The binder in this study covers a mixed surface on a surface antigen domain-containing protein from Azospirillum. On one side, helices present aromatic and aliphatic side chains. Beside them lie strands and loops where charged residues mingle with small nonpolar ones. The binder is a nanobody of 121 residues, which meets this surface mostly through its third binding loop, CDR3, with additional contacts from CDR1 and the framework.

The target sequence, possibly one domain of the full protein: MRTLLSLALATICAAQLFATNPAQAQFGLFLRNRGDLQFTDEDWQLFRDAVIKTLEEPNAGNRTEWQNPKTNMHGDVFVENTLQIEGAPCARLRARIVRTEENIRRLTFCRDAGGRWAIAPD

The starting nanobody: QVQLVESGGGLVQAGGSLRLSCAASGFTLSNTYSHWYRQAPGKEREWVAAINPDDGSTHYADSVKGRFTISRDNAKNTVYLQMNSLKPEDTAVYYCNVLKEEFYGFWVSYWGQGTQVTVSA

Backbone model:
């Protein structure tokens, strides 16, 4: 426990000095360890595709629903707001993920100079 | 783990040249989108140049076209910014930025600490 906390503090390194690492670390653990949400590979692909589709028109209020009838996993991705971070256009998303219980996750994505959306600190 | 280290900044007179380096460790740059950004005092960070992973195509902000060149040396796992015909308005902290695909198909943005470039009149 404390070793992991120390490593998390150590990841506040030169590469991420003005970006908040906690939001990316938390999202990375969520994405890497899909077991706490019990995502199958297909569930994950449906969720990922909903995020990408939502970001194609990243206007506040835009929503993309997704569902996997095989697993009964479902949810939506919703644009809560847009903002500019260091001149880059960004969208703050709320992901609602449901099978038996509702789970809410929030993610911020920013568009790079080439038009790609990348996870950014919140 | 992923680490980006910029170097090559310094003080130079207008009309001079500098070459910045961004050395990567913990991953291979050839599979990433690499960028240079800069931030002058009191201003927002602005994009300067990009090099793509596949065809190595390059793109530049209008303010630096014809003066700056981005390149990548895959053997050294390093991205460069050759800056020629420098002007005082090029004075800024220059940041290396890399987009790496992680987490089953999401882009993650990594930044270096930056290197100071100062161009005196």
């Amino acid at each position: 426990m404390r070793t992991l906390l120390s490593l998390a503090l150590a990841t506040i390194c030169a590469a991420q000095l003005f970006a908040t690492n906690p939001a990316q670390a938390q999202f990375g653990l969520f994405l890497r360890n899909r077991g706490d949400l019990q995502f199958t590979d297909e569930d994950w692909q449906l969720f990922r595709d909903a995020v990408i589709k939502t970001l194609e028109e990243p206007n506040a209020g835009n929503r993309t629903e997704w569902q996997n009838p095989k697993t009964n996993m479902h949810g939506d991705v919703f644009v809560e707001n847009t903002l500019q971070i260091e001149g880059a256009p960004c969208a703050r998303l709320r992901a609602r993920i449901v099978r038996t219980e509702e789970n809410i996750r929030r993610l911020t994505f920013c568009r790079d100079a080439g038009g790609r959306w990348a996870i950014a600190p919140d | 783990q992923v680490q980006l280290v910029e170097s090559g900044g310094g003080l130079v007179q207008a009309g001079g040249s500098l070459r910045l380096s961004c050395a990567a460790s913990g991953f291979t740059l050839s599979n990433t989108y690499s960028h240079w950004y800069r931030q002058a005092p009191g201003k927002e960070r602005e994009w300067v140049a990009a090099i793509n992973p596949d065809d190595g195509s390059t793109h530049y902000a209008d303010s630096v076209k014809g003066r700056f060149t981005i390149s990548r040396d895959n053997a050294k796992n390093t991205v460069y910014l050759q800056m020629n015909s420098l002007k005082p308005e090029d004075t800024a902290v220059y940041y290396c930025n890399v987009l790496k695909e992680e987490f089953y198909g999401f882009w993650v943005s990594y930044w270096g600490q930056g290197t100071q470039v100062t161009v005196s009149a």

Residues are numbered sequentially along each chain, without an antibody numbering scheme. All structures here are computer models, and every effect on binding is predicted from them rather than measured. Each candidate is compared with the baseline, the best design so far, and every change is made in the binder.

The first candidate carries F106Y. In the starting design, this CDR3 phenylalanine nestles among the target's W44, R48, V51, F109 and I119, where a helix meets the strands. The candidate ranks far worse and is set aside. The model cannot place it reliably on the target, so there are no new contacts to read. Tyrosine adds only a hydroxyl, but a largely nonpolar pocket may offer that group neither room nor a hydrogen-bond partner.

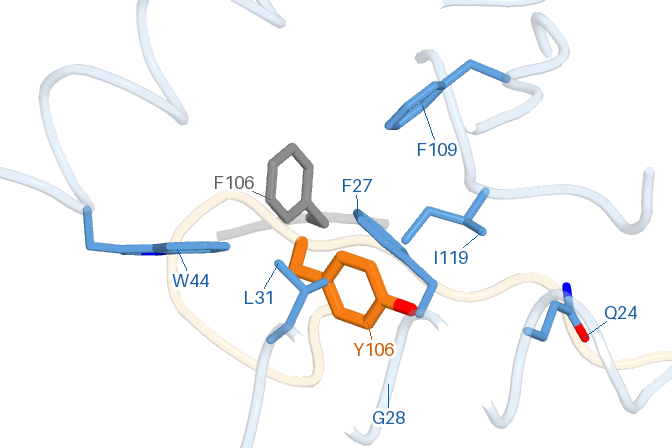
F106Y on the baseline's pose near target F27, L31, W44, F109 and I119, with the old side chain gray, the new one orange and target residues blue. Dashes in these pictures mark polar contacts in a single prediction; some don't hold up in repeat predictions, and the text doesn't count them.

Next comes Y110F, which removes the hydroxyl from a CDR3 tyrosine that has no consistent contact with the target. This candidate ranks about level with the baseline, and the tyrosine stays. The phenylalanine does rest against the target's N21 and Q24, but touching these polar side chains apparently adds little. A new contact need not improve a design.

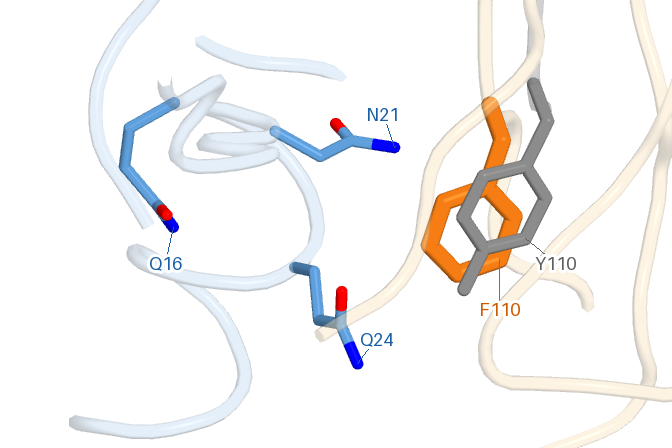
Y110F beside target Q16, N21 and Q24.

F106M returns to the binder ring enclosed by the target's W44, R48, V51, F109 and I119. The candidate is predicted to bind far worse, and no dependable complex emerges. Methionine is hydrophobic and fairly large, so nonpolar character alone seems insufficient. Its flexible chain probably cannot reproduce the broad, rigid face of a ring.

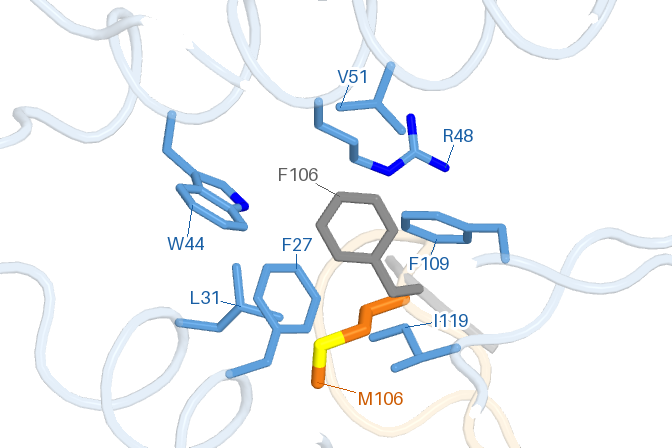
F106M on the baseline's pose, among target W44, R48, V51, F109 and I119.

With F106A, the same pocket residue is cut back to a methyl group. This candidate underperforms severely in silico, again without a settled position on the target. Alanine would leave most of the pocket empty. Taken together, the three substitutions suggest that this site needs the size, flatness and nonpolar edge of phenylalanine, and F106 is retained.

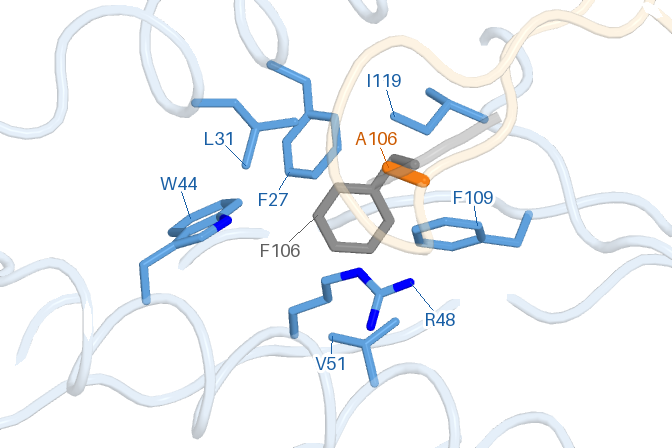
F106A on the baseline's pose, with target L31, W44, V51, F109 and I119 around it.

The next change is Y104F. This CDR3 tyrosine lies against the target's W44 and also hydrogen-bonds to it through the backbone. The candidate ranks better and becomes the baseline. F104 keeps the contact with W44, but its backbone hydrogen bond now goes to the target's R48, while the binder's neighboring F103 takes up a backbone hydrogen bond to W44. The ring seems to be the useful part, and shedding the hydroxyl may let the loop sit more comfortably along the helix.

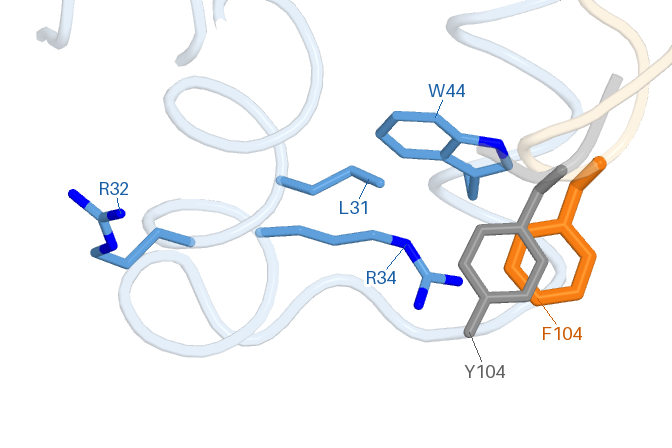
Y104F near target L31, R32, R34 and W44.

W107R replaces a CDR3 tryptophan that lies across the target's R116, W117 and A118 and forms a backbone-to-backbone hydrogen bond with I119. The result is greatly inferior by the score, with no trustworthy pose, and the change is not adopted. In this baseline, the indole may be needed to cover the strand, and arginine would also bring a positive charge close to the target's R116.

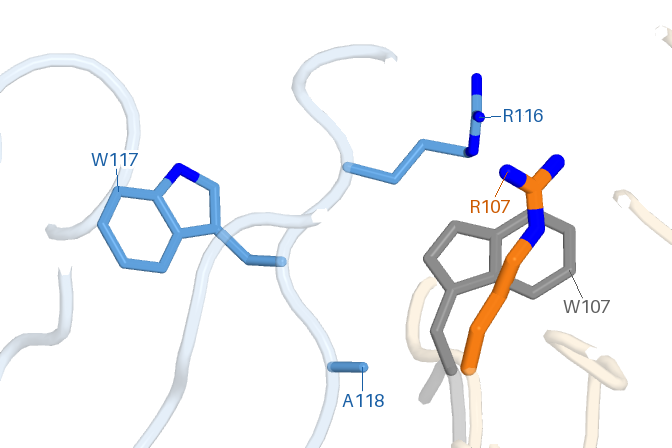
W107R on the baseline's pose, over target R116, W117 and A118.

In CDR1, Y33I exchanges a tyrosine that leans on the target's R116 for a branched aliphatic residue. The candidate ranks worse, so Y33 remains. Isoleucine still touches R116, but the binder shifts, and its Y110 loses a contact with the target's N21 that is present in the current baseline. An aromatic face can pair with arginine's flat, charged end, which isoleucine probably does less well.

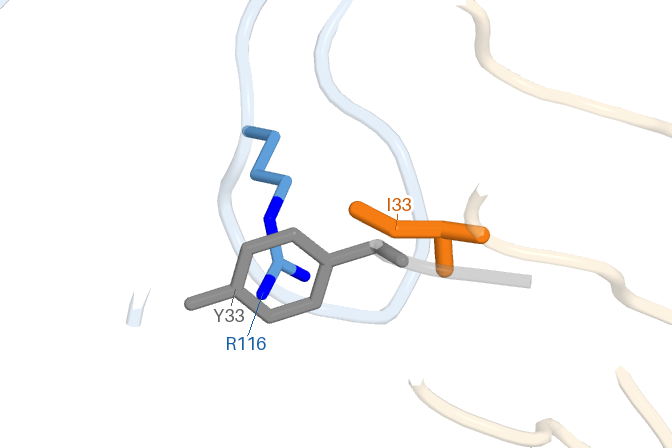
Y33I next to target R116.

N52Y puts a large ring in CDR2, where the asparagine makes no regular contact with the target. Predicted binding is far worse, and the baseline stands. The model finds no convincing arrangement, and the old contacts do not explain why. One possibility is that the ring crowds this part of the interface as it is currently arranged.

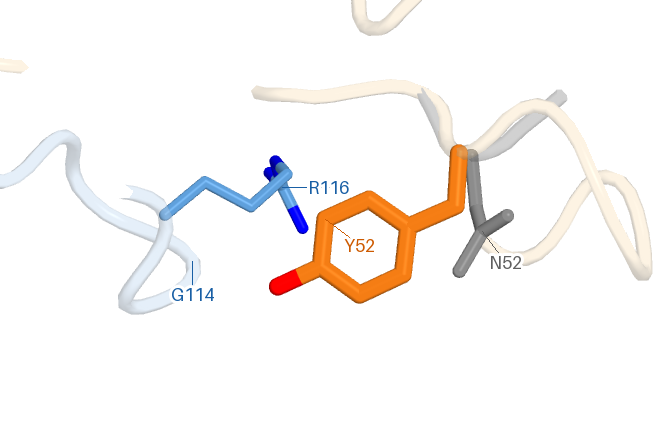
N52Y on the baseline's pose, near target G114 and R116.

G105Q adds a side chain between the binder's F104 and F106, at a glycine whose backbone hydrogen-bonds to the target's R48. This candidate underperforms by a wide margin and yields no reliable pose, so glycine stays. Glycine permits tight turns and close approach to another surface. Glutamine may distort the turn or collide with the helix.

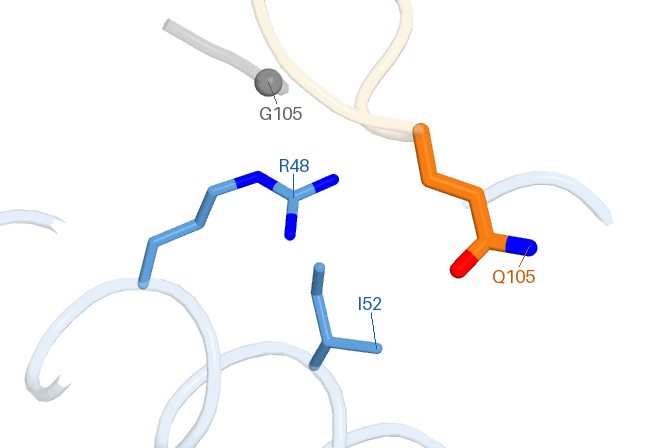
G105Q on the baseline's pose, beside target R48 and I52.

Y33F revisits the CDR1 tyrosine resting on the target's R116, this time removing only its hydroxyl. By the score, the candidate is comparable to the baseline, which is kept. F33 still meets R116, although the binder's W107 loses touch with the target's W117. Set beside the isoleucine result, this suggests that the ring matters at position 33 and the hydroxyl is dispensable.

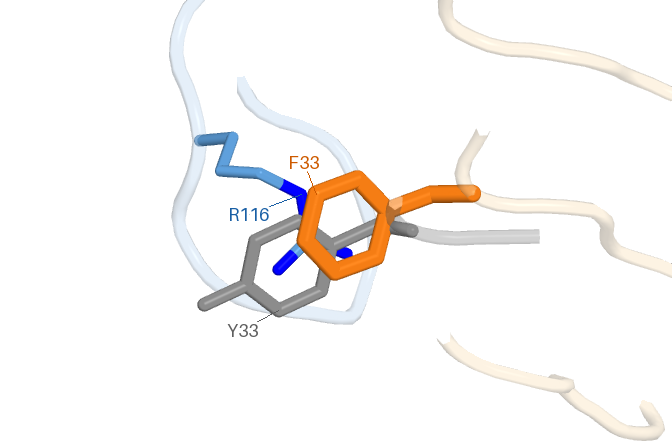
Y33F alongside target R116.

V108N makes a CDR3 valine polar. The valine only grazes the target's N21, Q24, A118 and I119. The candidate ranks far worse, with no well-defined complex, and is dropped. Such light contacts hardly account for so large an effect. Valine favors an extended backbone, so it may help hold this stretch against the target strand in a way that asparagine does not.

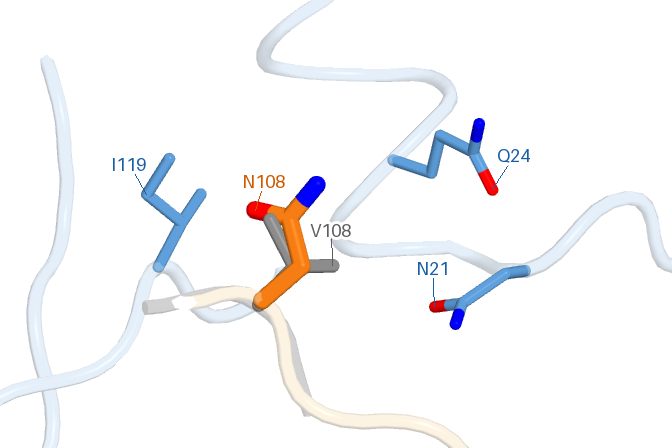
V108N on the baseline's pose, near target N21, Q24 and I119.

The following candidate combines N52Y+W107R. In the baseline, the binder's N52 has no lasting target contact, while W107 covers the target's R116, W117 and A118 and pairs with the I119 backbone. The combination outperforms the baseline in silico, and both changes are carried forward, although each alone ranks far worse.

Y52 now lies against the target's R116 and hydrogen-bonds to it. R107 keeps the contacts with R116 and A118 and the backbone bond to I119, but not the contact with W117. The whole binder also moves. Its H35 presses on the target's D112, its E44 reaches G87, and its R45 forms a salt bridge with E86. In exchange, binder L99 leaves target R116, F103 loses its backbone bond to target W44, and F106 loses touch with I119. Perhaps removing the tryptophan permits a pose that accommodates Y52, which in turn supplies an aromatic partner for R116. The gain belongs to the pair, and the single changes would not have forecast it.

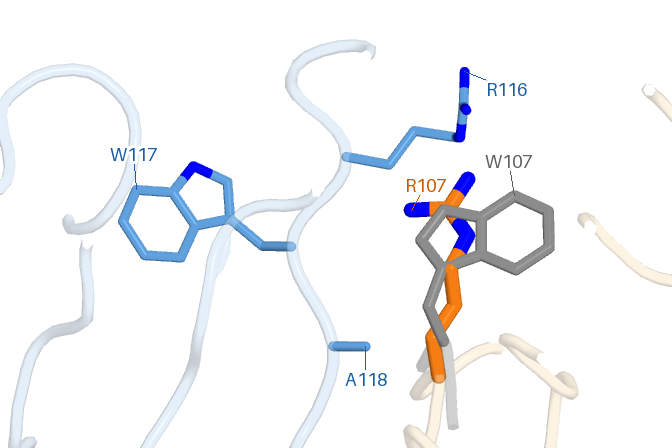
The W107R change of the pair, beside target R116, W117 and A118.

Y52D swaps the CDR2 tyrosine that contacts and hydrogen-bonds to the target's R116 for an acid. The candidate is far inferior by the score, and Y52 is kept. Opposite charges might seem a natural match, but the model gives no credible pose. Aspartate is short and has no ring, so it probably cannot replace tyrosine's reach and packing, on which the design with R107 appears to depend.

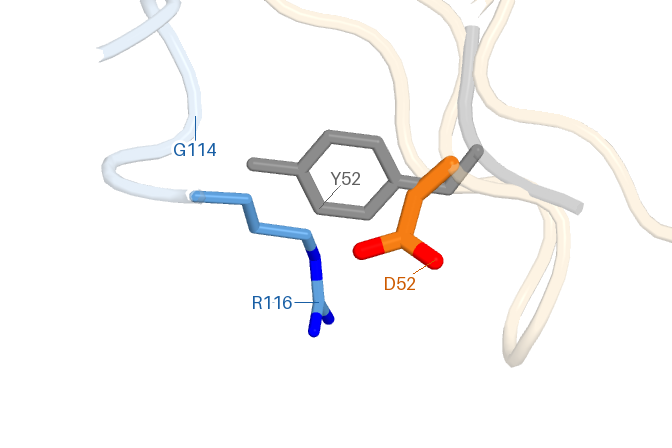
Y52D near target G114 and R116.

S109M lengthens a CDR3 serine that touches the target's A120 and shares a backbone-to-backbone hydrogen bond with I119. This candidate is predicted to bind far better and becomes the baseline. Methionine preserves both interactions and extends across the target's C110, D112 and A118, while the binder's E44 loses its contact with G87. The likely benefit is that a long, flexible, nonpolar chain covers strand surface beyond serine's reach without disturbing the backbone pairing.

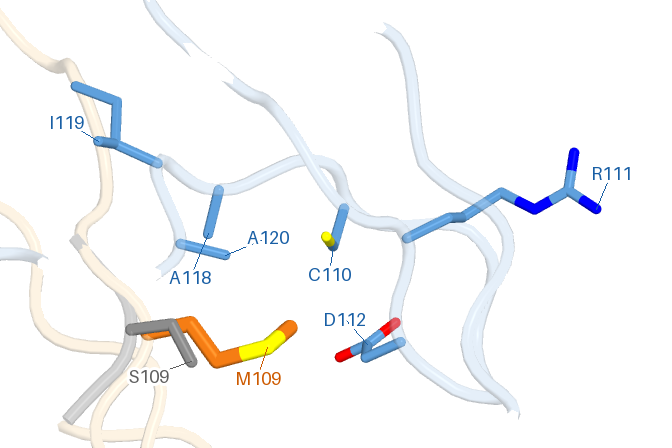
S109M against target C110, D112, A118, I119 and A120.

F104T+M109L alters two parts of CDR3 together. The binder's F104 contacts the target's D41 and W44 and has a backbone hydrogen bond to R48. M109 spans the target's C110, D112, A118 and A120 and pairs with the I119 backbone. The candidate ranks far worse, cannot be placed with confidence, and is not kept. Threonine gives up the ring against W44, and branched leucine may fit the strands less well than methionine. Since neither change is tested alone, either or both could be responsible.

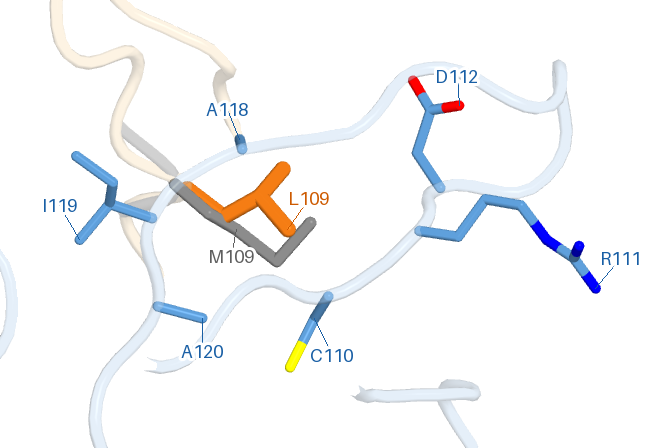
The M109L change of the pair on the baseline's pose, near target C110, D112, A118 and A120.

The best design overall therefore carries N52Y+Y104F+W107R+S109M. It ranks far better than the starting nanobody, and its interface is modelled with confidence.

Its sequence: QVQLVESGGGLVQAGGSLRLSCAASGFTLSNTYSHWYRQAPGKEREWVAAIYPDDGSTHYADSVKGRFTISRDNAKNTVYLQMNSLKPEDTAVYYCNVLKEEFFGFRVMYWGQGTQVTVSA

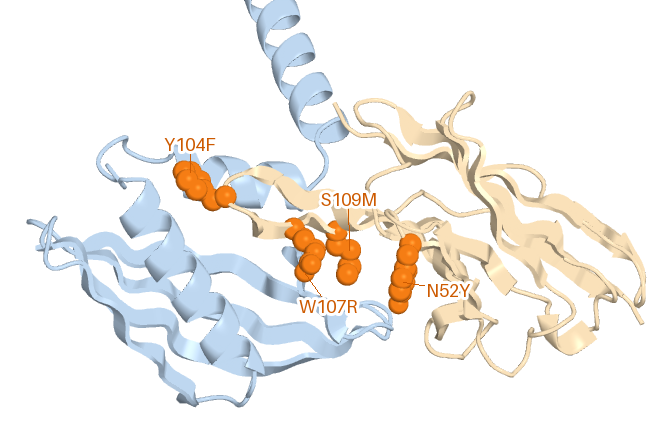
The final complex, with the target pale blue, the binder pale orange and side chains that differ from the start shown as orange spheres.

For this target, the predictions favor a CDR3 that engages both the helices and the strands. On the helical side, they favor phenylalanine at binder position 106, which in the final model sits among the target's W44, F47, R48, V51, F109 and I119. They also favor glycine at 105 and phenylalanine at 104, against the target's W44. Along the strands, the preferred design pairs the backbones of binder residues 107 and 109 with the target's I119, keeps valine at 108, and lays methionine at 109 across the target's C110, D112, A118 and A120.

Around the target's R116, the predictions favor an aromatic ring at binder position 33, together with Y52 and R107 introduced as a pair. The binder's H35 and R45 supply polar contacts to the target's D112 and E86, though neither is tested by substitution. The choices to avoid, by these predictions, are a hydroxyl or loss of the ring at 106, glutamine at 105, asparagine at 108, isoleucine at 33, aspartate at 52, the combination F104T+M109L, and either Y52 or R107 without the other.